# Substitutions in a minibinder against Chloroflexus aurantiacus Cas2

The surface covered by the binder combined helices and strands of CRISPR-associated endoribonuclease Cas2 2 from Chloroflexus aurantiacus. It was largely polar, with aromatic and aliphatic groups among charged and hydroxyl-bearing side chains.

Target sequence: MQCLVIYDIPNDRARQRVADACLDYGLQRIQYSAFAGNLSRTHQRALFGEITRRVKGHTANVQLFVFDSKTWSDRRILEQQYDDA

Starting 64-residue minibinder: SEEKEKYLKMAREVAEKLVKEFGLKNPEKYLEEFLKKYPNQPPGVTKEEMYEDFSDFLKEFLAQ

Here is the predicted structure of the unmutated complex.
């Protein structure tokens, strides 16, 4: 199943540890605070449990979404690179 | 690596059992498809967890 993990975590160290957990589970970063990839049901539960532990005691919002392959593939994407901020 | 080999051995054992229980043949076919869908399994997956994941996979694969 295709998964999307998004988060808003003000504390820098906690935010990095959540990103590291996503990478450990084989997700790819798609935005500063968004990771995506295929996870089985068991690994979805394990990842969310690990994220929960890593943000304990910190202000955090974390969401894990699950999509079927068709719904995910139908998403629209715009990607551009310019030197302006 | 020893960890990856242990994982693959467990996945093969689970595939053989579940494919037979589903009344199917060729457990290597379904194992290959499972590993293509979930190539980055973290270490520490138990046999019971693998059984759940493979069962879900088979139900989804057969429903297509």
């Amino acid at each position: 199943m295709q998964c999307l993990v998004i988060y808003d975590i003000p504390n820098d160290r906690a935010r990095q540890r959540v990103a590291d957990a996503c990478l450990d589970y084989g997700l790819q970063r798609i935005q500063y605070s968004a990771f995506a990839g295929n996870l089985s049901r068991t690994h979805q539960r394990a990842l969310f449990g690990e994220i929960t532990r890593r943000v304990k005691g910190h202000t955090a919002n974390v969401q894990l979404f699950v999509f079927d392959s068709k719904t995910w593939s139908d998403r629209r994407i715009l990607e551009q690179q310019y030197d302006d901020a | 690596s020893e960890e990856k080999e242990k994982y693959l051995k467990m996945a093969r054992e689970v595939a053989e059992k579940l494919v037979k229980e589903f009344g199917l043949k060729n457990p290597e076919k379904y194992l290959e498809e499972f590993l293509k869908k979930y190539p980055n399994q973290p270490p520490g997956v138990t046999k019971e967890e693998m059984y759940e994941d493979f069962s879900d996979f088979l139900k989804e694969f057969l429903a297509q």

The target's helices contributed D24, Y25, R41, T42, H43, R45 and A46 to this surface, and its strands contributed M1, N38, L39 and S40. All structures and binding effects described here were computed, not measured. Each trial made substitutions in the best binder so far, called the reference, and was judged against it.

## The loop around position 40 and helix 3

Trial 1 changed K to E at position 6, N to I at 40 and D to E at 56, and was predicted to be deleterious. Neither this variant nor the starting design could be placed reliably on the target, so contacts offered no explanation.

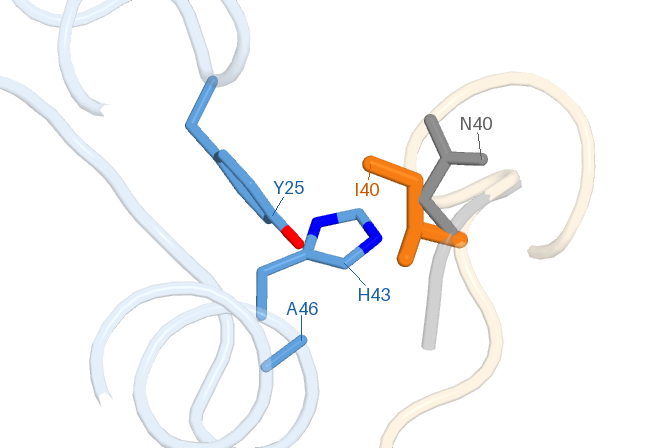
N to I at position 40 (old side chain gray, new orange) with target Y25, H43 and A46 (blue), the old binder overlaid on the new pose. In every panel, a dashed line is a polar contact in that particular model; the text goes by what most predictions agree on, which may be fewer bonds.

Trial 2 combined N to H at position 40, P to Y at 42 and D to E at 56, and was predicted to be deleterious. With aromatic rings added to the loop, the binding mode remained uncertain.

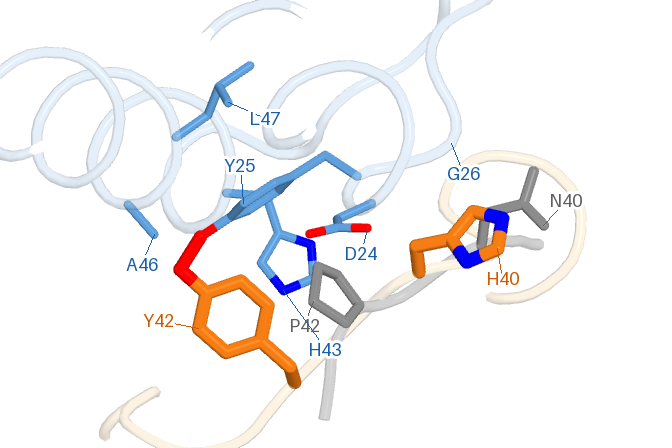
P to Y at position 42 and N to H at 40, with target D24, Y25 and H43.

In trial 3, N to W at position 40 with D to Y at 53 was predicted to be deleterious. These bulkier residues in the loop and helix 3 yielded no dependable interface to interpret.

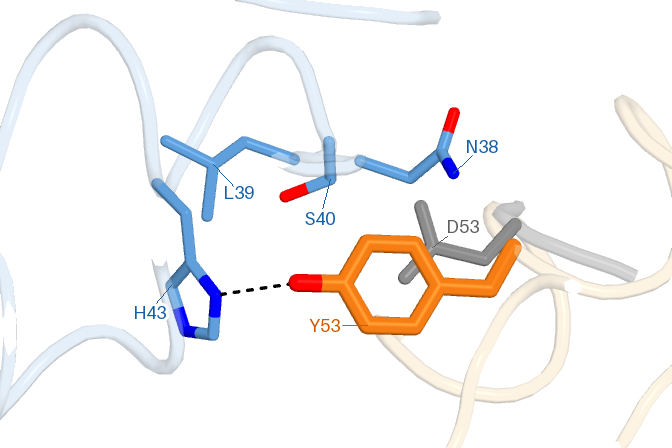
D to Y at position 53, with target N38, L39, S40 and H43.

Trial 4 changed D to H at position 53, D to Y at 56 and E to F at 60, a set predicted to be deleterious. Trading helix 3 carboxylates for rings left the placement unresolved, and the starting design remained the reference.

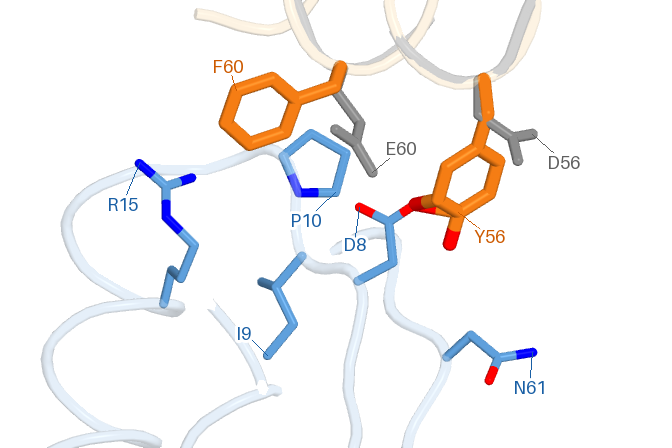
E to F at position 60 and D to Y at 56, with target D8, I9, P10 and R15.

Trial 5 changed K to Y at position 4, A to M at 11 and N to I at 40, and was predicted to be strongly beneficial. A defined complex emerged, in which binder I40 rested against target Y25 and hydrogen-bonded through its backbone to target H43. Binder Y4 and M11, in helix 1, made no persistent target contact. Isoleucine suits an aromatic surface, but it had also appeared in trial 1, so the accompanying substitutions presumably mattered. All three were carried forward.

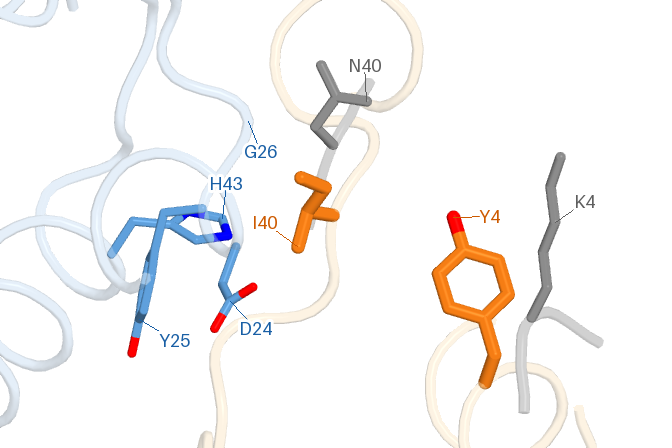
N to I at position 40 and K to Y at 4, with target D24, Y25 and H43.

## Binder position 56 and the interface margins

In trial 6, M to K at position 10 with D to E at 56 was predicted to be neutral. Binder D56 had formed a salt bridge with target R41, whereas the longer E56 hydrogen-bonded to the backbone of target M1. Binder Y38 moved from target M1 and N38 to S40 and H43, binder I40 gained target D24, and binder P43 left target Y25. Position 10 did not engage the target. Gains and losses apparently balanced, and neither substitution was kept.

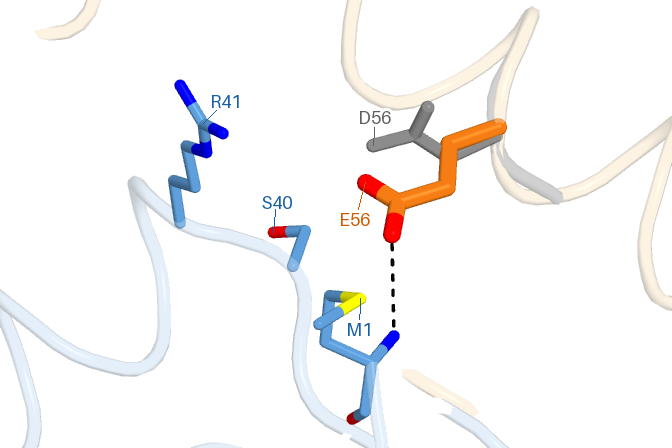
D to E at position 56, with target M1, S40 and R41.

Trial 7 combined E to K at position 32, F to Y at 34, D to E at 56 and F to K at 61, and was predicted to be strongly deleterious. The complex became ill-defined. Of the replaced residues, only D56 had consistently contacted the target, and its substitution had been tolerated in trial 6, so the contacts did not explain the loss.

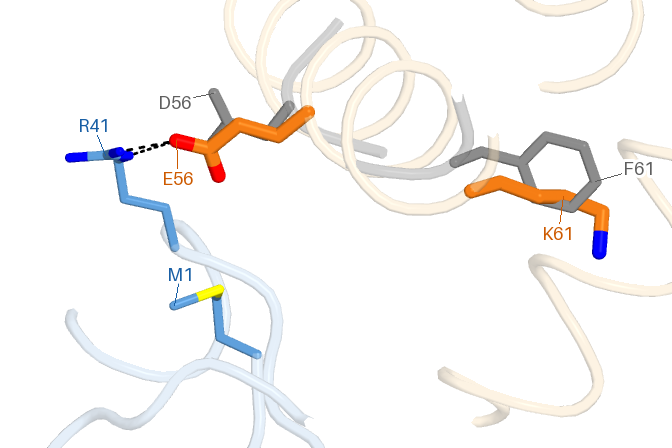
D to E at position 56 and F to K at 61, with target M1 and R41.

Trial 8 changed K to I at position 17, F to Y at 34, D to E at 56 and F to K at 61, and was predicted to be probably deleterious. Binder Y34 grazed target H43, while binder I17 and K61 found no stable partner. Binder Y38 and I40 shifted as in trial 6, and binder K37 left target N38. Position 56 lost its salt bridge to target R41 without a replacement, which may have contributed. The reference was retained.

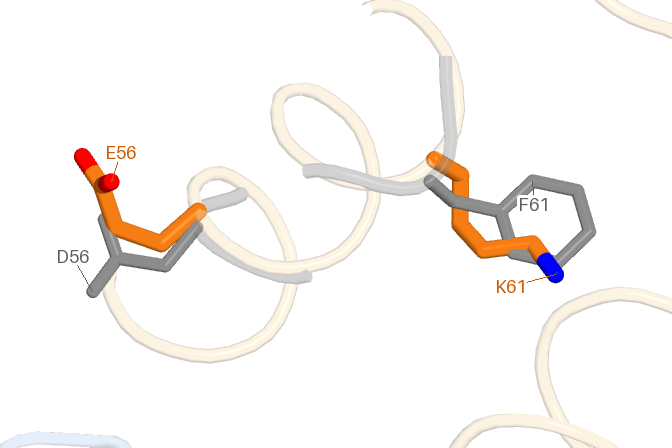
D to E at position 56 and F to K at 61.

In trial 9, the combination of M to K at position 10, Q to V at 41, Y to K at 51 and D to E at 56 was predicted to be slightly beneficial. Position 56 again exchanged target R41 for the M1 backbone, and the loop contacts rearranged as in trial 6. Binder Q41 had brushed target H43, but V41, K10 and K51 made no lasting target contact. Only positions 41 and 51 distinguished this variant from trial 6, suggesting an indirect gain from one or both. It became the reference.

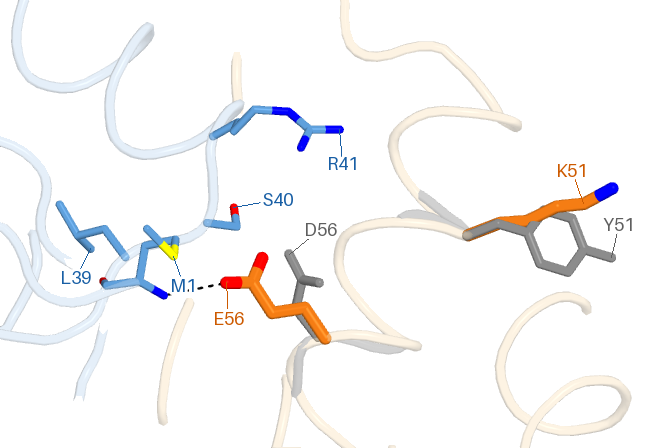
D to E at position 56 and Y to K at 51, with target M1, L39, S40 and R41.

## The binder loop and its flanking helices

Trial 10 changed Y to H at position 38, P to N at 42 and E to Y at both 49 and 52, and was predicted to be strongly deleterious. Binder Y38 had covered target L39, S40 and H43, and binder P42 had lain against target T42 and H43. Binder E49 and E52 had formed salt bridges with target R45 and R41, respectively. The variant had no reliable placement, plausibly because nonpolar surface and complementary charge were removed together.

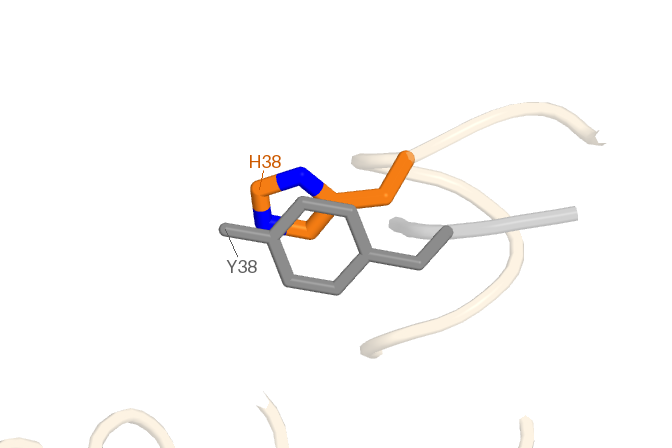
Y to H at position 38.

Trial 11 combined Y to K at position 4, Y to L at 38, I to N at 40 and P to Y at 42, and was predicted to be strongly deleterious. The binding mode became uncertain. Leucine lacks a hydroxyl to offer the target S40 backbone, and polar asparagine is a poor substitute for isoleucine against target Y25, although neither effect was isolated.

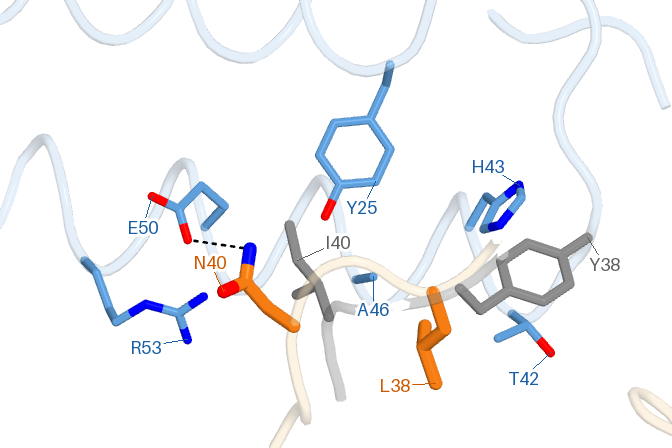
Y to L at position 38 and I to N at 40, with target Y25, T42 and H43.

In trial 12, changing E to K at position 32, I to N at 40 and E to D at 56 was predicted to be strongly deleterious. No well-defined complex remained. Binder E32 had lacked a regular target partner, and D56 had been compatible with an earlier reference. Loss of binder I40 from target D24 and Y25 was therefore the likeliest cause.

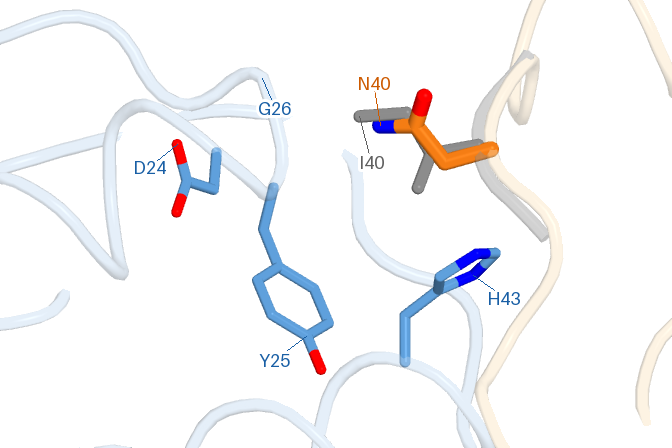
I to N at position 40, with target D24, Y25 and H43.

Trial 13 paired E to K at position 32 with F to K at 61 and was predicted to be neutral. Neither position engaged the target before or after, which may explain the tolerance. Binder V45 replaced E49 and D53 in packing against target T42, and binder E56 lost its hydrogen bond to target M1. The pair was not kept.

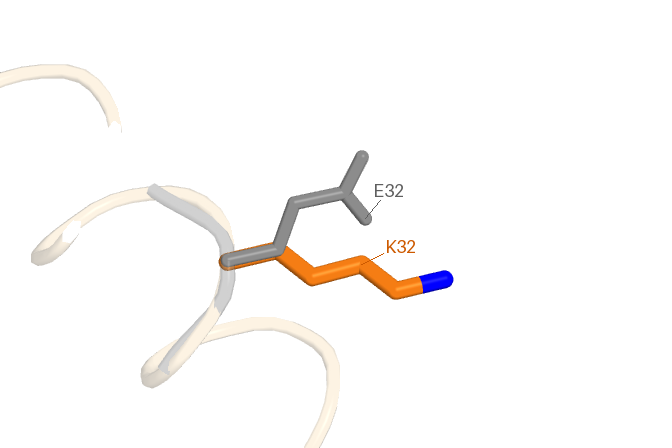
E to K at position 32.

In trial 14, Y to H at position 38 with P to Q at 42 was predicted to be strongly deleterious. These loop substitutions sufficed to unsettle the complex with helix 3 unchanged. The fit of tyrosine, proline or both around target H43 thus appeared important, and proline may also have restrained the loop.

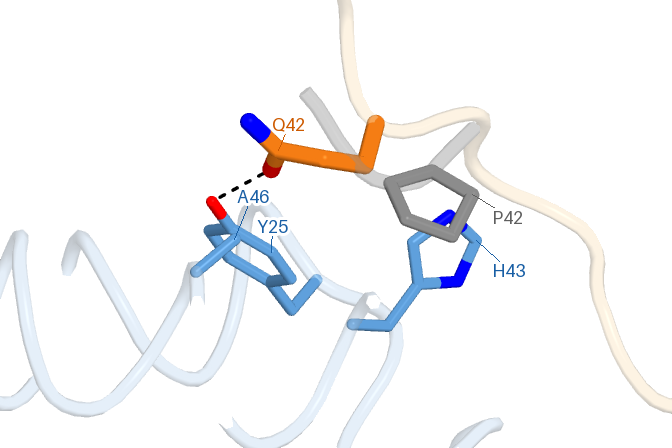
P to Q at position 42, with target Y25, H43 and A46.

Trial 15 changed P to N at position 39, I to Y at 40, D to H at 53 and E to F at 60, and was predicted to be strongly deleterious. Binder D53 had hydrogen-bonded to target S40 and T42, and binder E60 to the target M1 backbone, while binder P39 had no regular partner. The variant could not be positioned reliably, perhaps because rings displaced these carboxylates and enlarged the side chain facing target Y25.

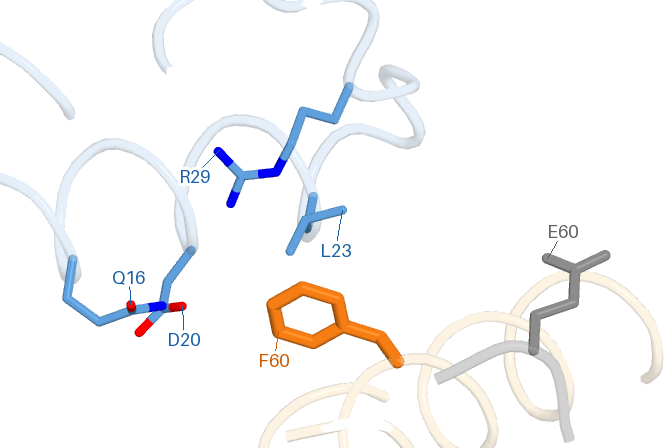
E to F at position 60, with target Q16, D20, L23 and R29.

Trial 16 combined K to H at position 37, Y to T at 38 and D to Q at 53, and was predicted to be strongly deleterious. Binder K37 had leaned on target N38, but the variant's contacts were indeterminate. Threonine may have been too short to replace tyrosine, and glutamine may have fitted target S40 and T42 less well than the compact, charged aspartate.

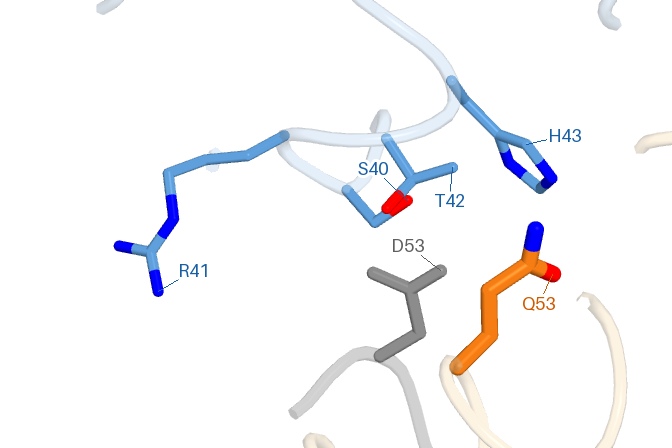
D to Q at position 53, with target S40, R41, T42 and H43.

In trial 17, changing I to N at position 40, V to Q at 41, P to Y at 42 and K to Y at 51 was predicted to be strongly deleterious. The binder's orientation became uncertain. Its Q41 and Y51 had been tolerated in trial 6, implicating the loss of I40, P42 or both from target Y25 and H43. The trial 9 design remained the reference.

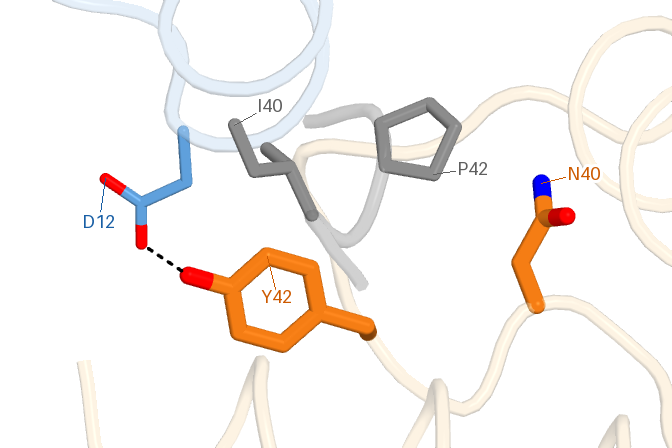
P to Y at position 42 and I to N at 40, with target D12.

Trial 18 paired F to Y at position 34 with F to K at 61 and was predicted to be beneficial. With its added hydroxyl, binder Y34 in helix 2 just reached target H43, while position 61 still had no stable target contact. Binder V45 gained target T42, as in the neutral trial 13, which shared K61. That comparison hinted at a role for Y34, although trials 7 and 8 suggested that the pair's effect depended on the surrounding sequence. Both substitutions were kept.

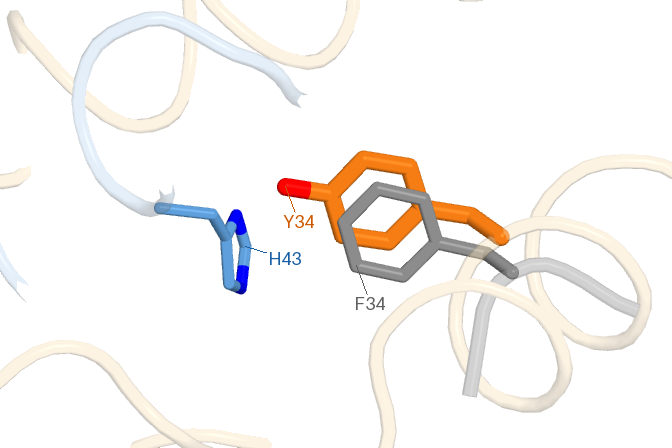
F to Y at position 34, with target H43.

## The assembled interface

The trial 18 design was the best overall. It was predicted to be far better than the start, and its interface was modelled with moderate confidence.

Final sequence: SEEYEKYLKKMREVAEKLVKEFGLKNPEKYLEEYLKKYPIVPPGVTKEEMKEDFSEFLKEKLAQ

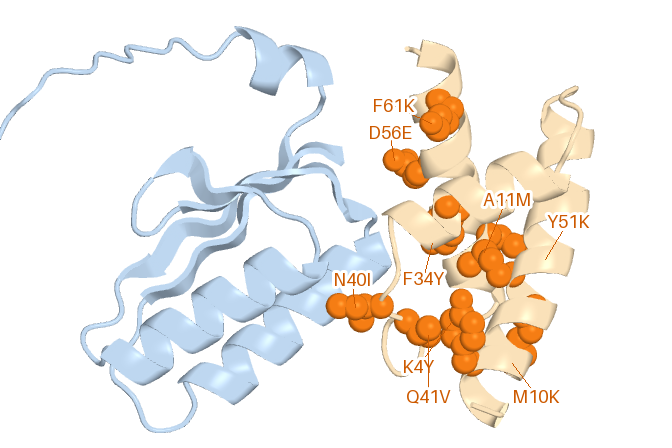
The final complex, with the target pale blue, the binder pale orange and side chains that differ from the start as orange spheres.

The predictions favored a binder loop wrapped around target H43. It carried tyrosine at 38 to cover target L39 and hydrogen-bond to the S40 backbone, aliphatic isoleucine at 40 against target D24 and Y25, and compact, nonpolar P42 and V45 against target T42. Beside it, binder K37 lay against target N38. On helix 3 they favored carboxylates: E49 for target R45, D53 for target S40 and T42, and E60 for the target M1 backbone.

Lysine was tolerated at binder positions 10, 51 and 61 in this design. The predictions disfavored combinations that shortened Y38, returned I40 to asparagine, replaced P42, or exchanged the contacting carboxylates for rings or an amide. Because substitutions were always tested in groups, these preferences for individual positions remained inferences.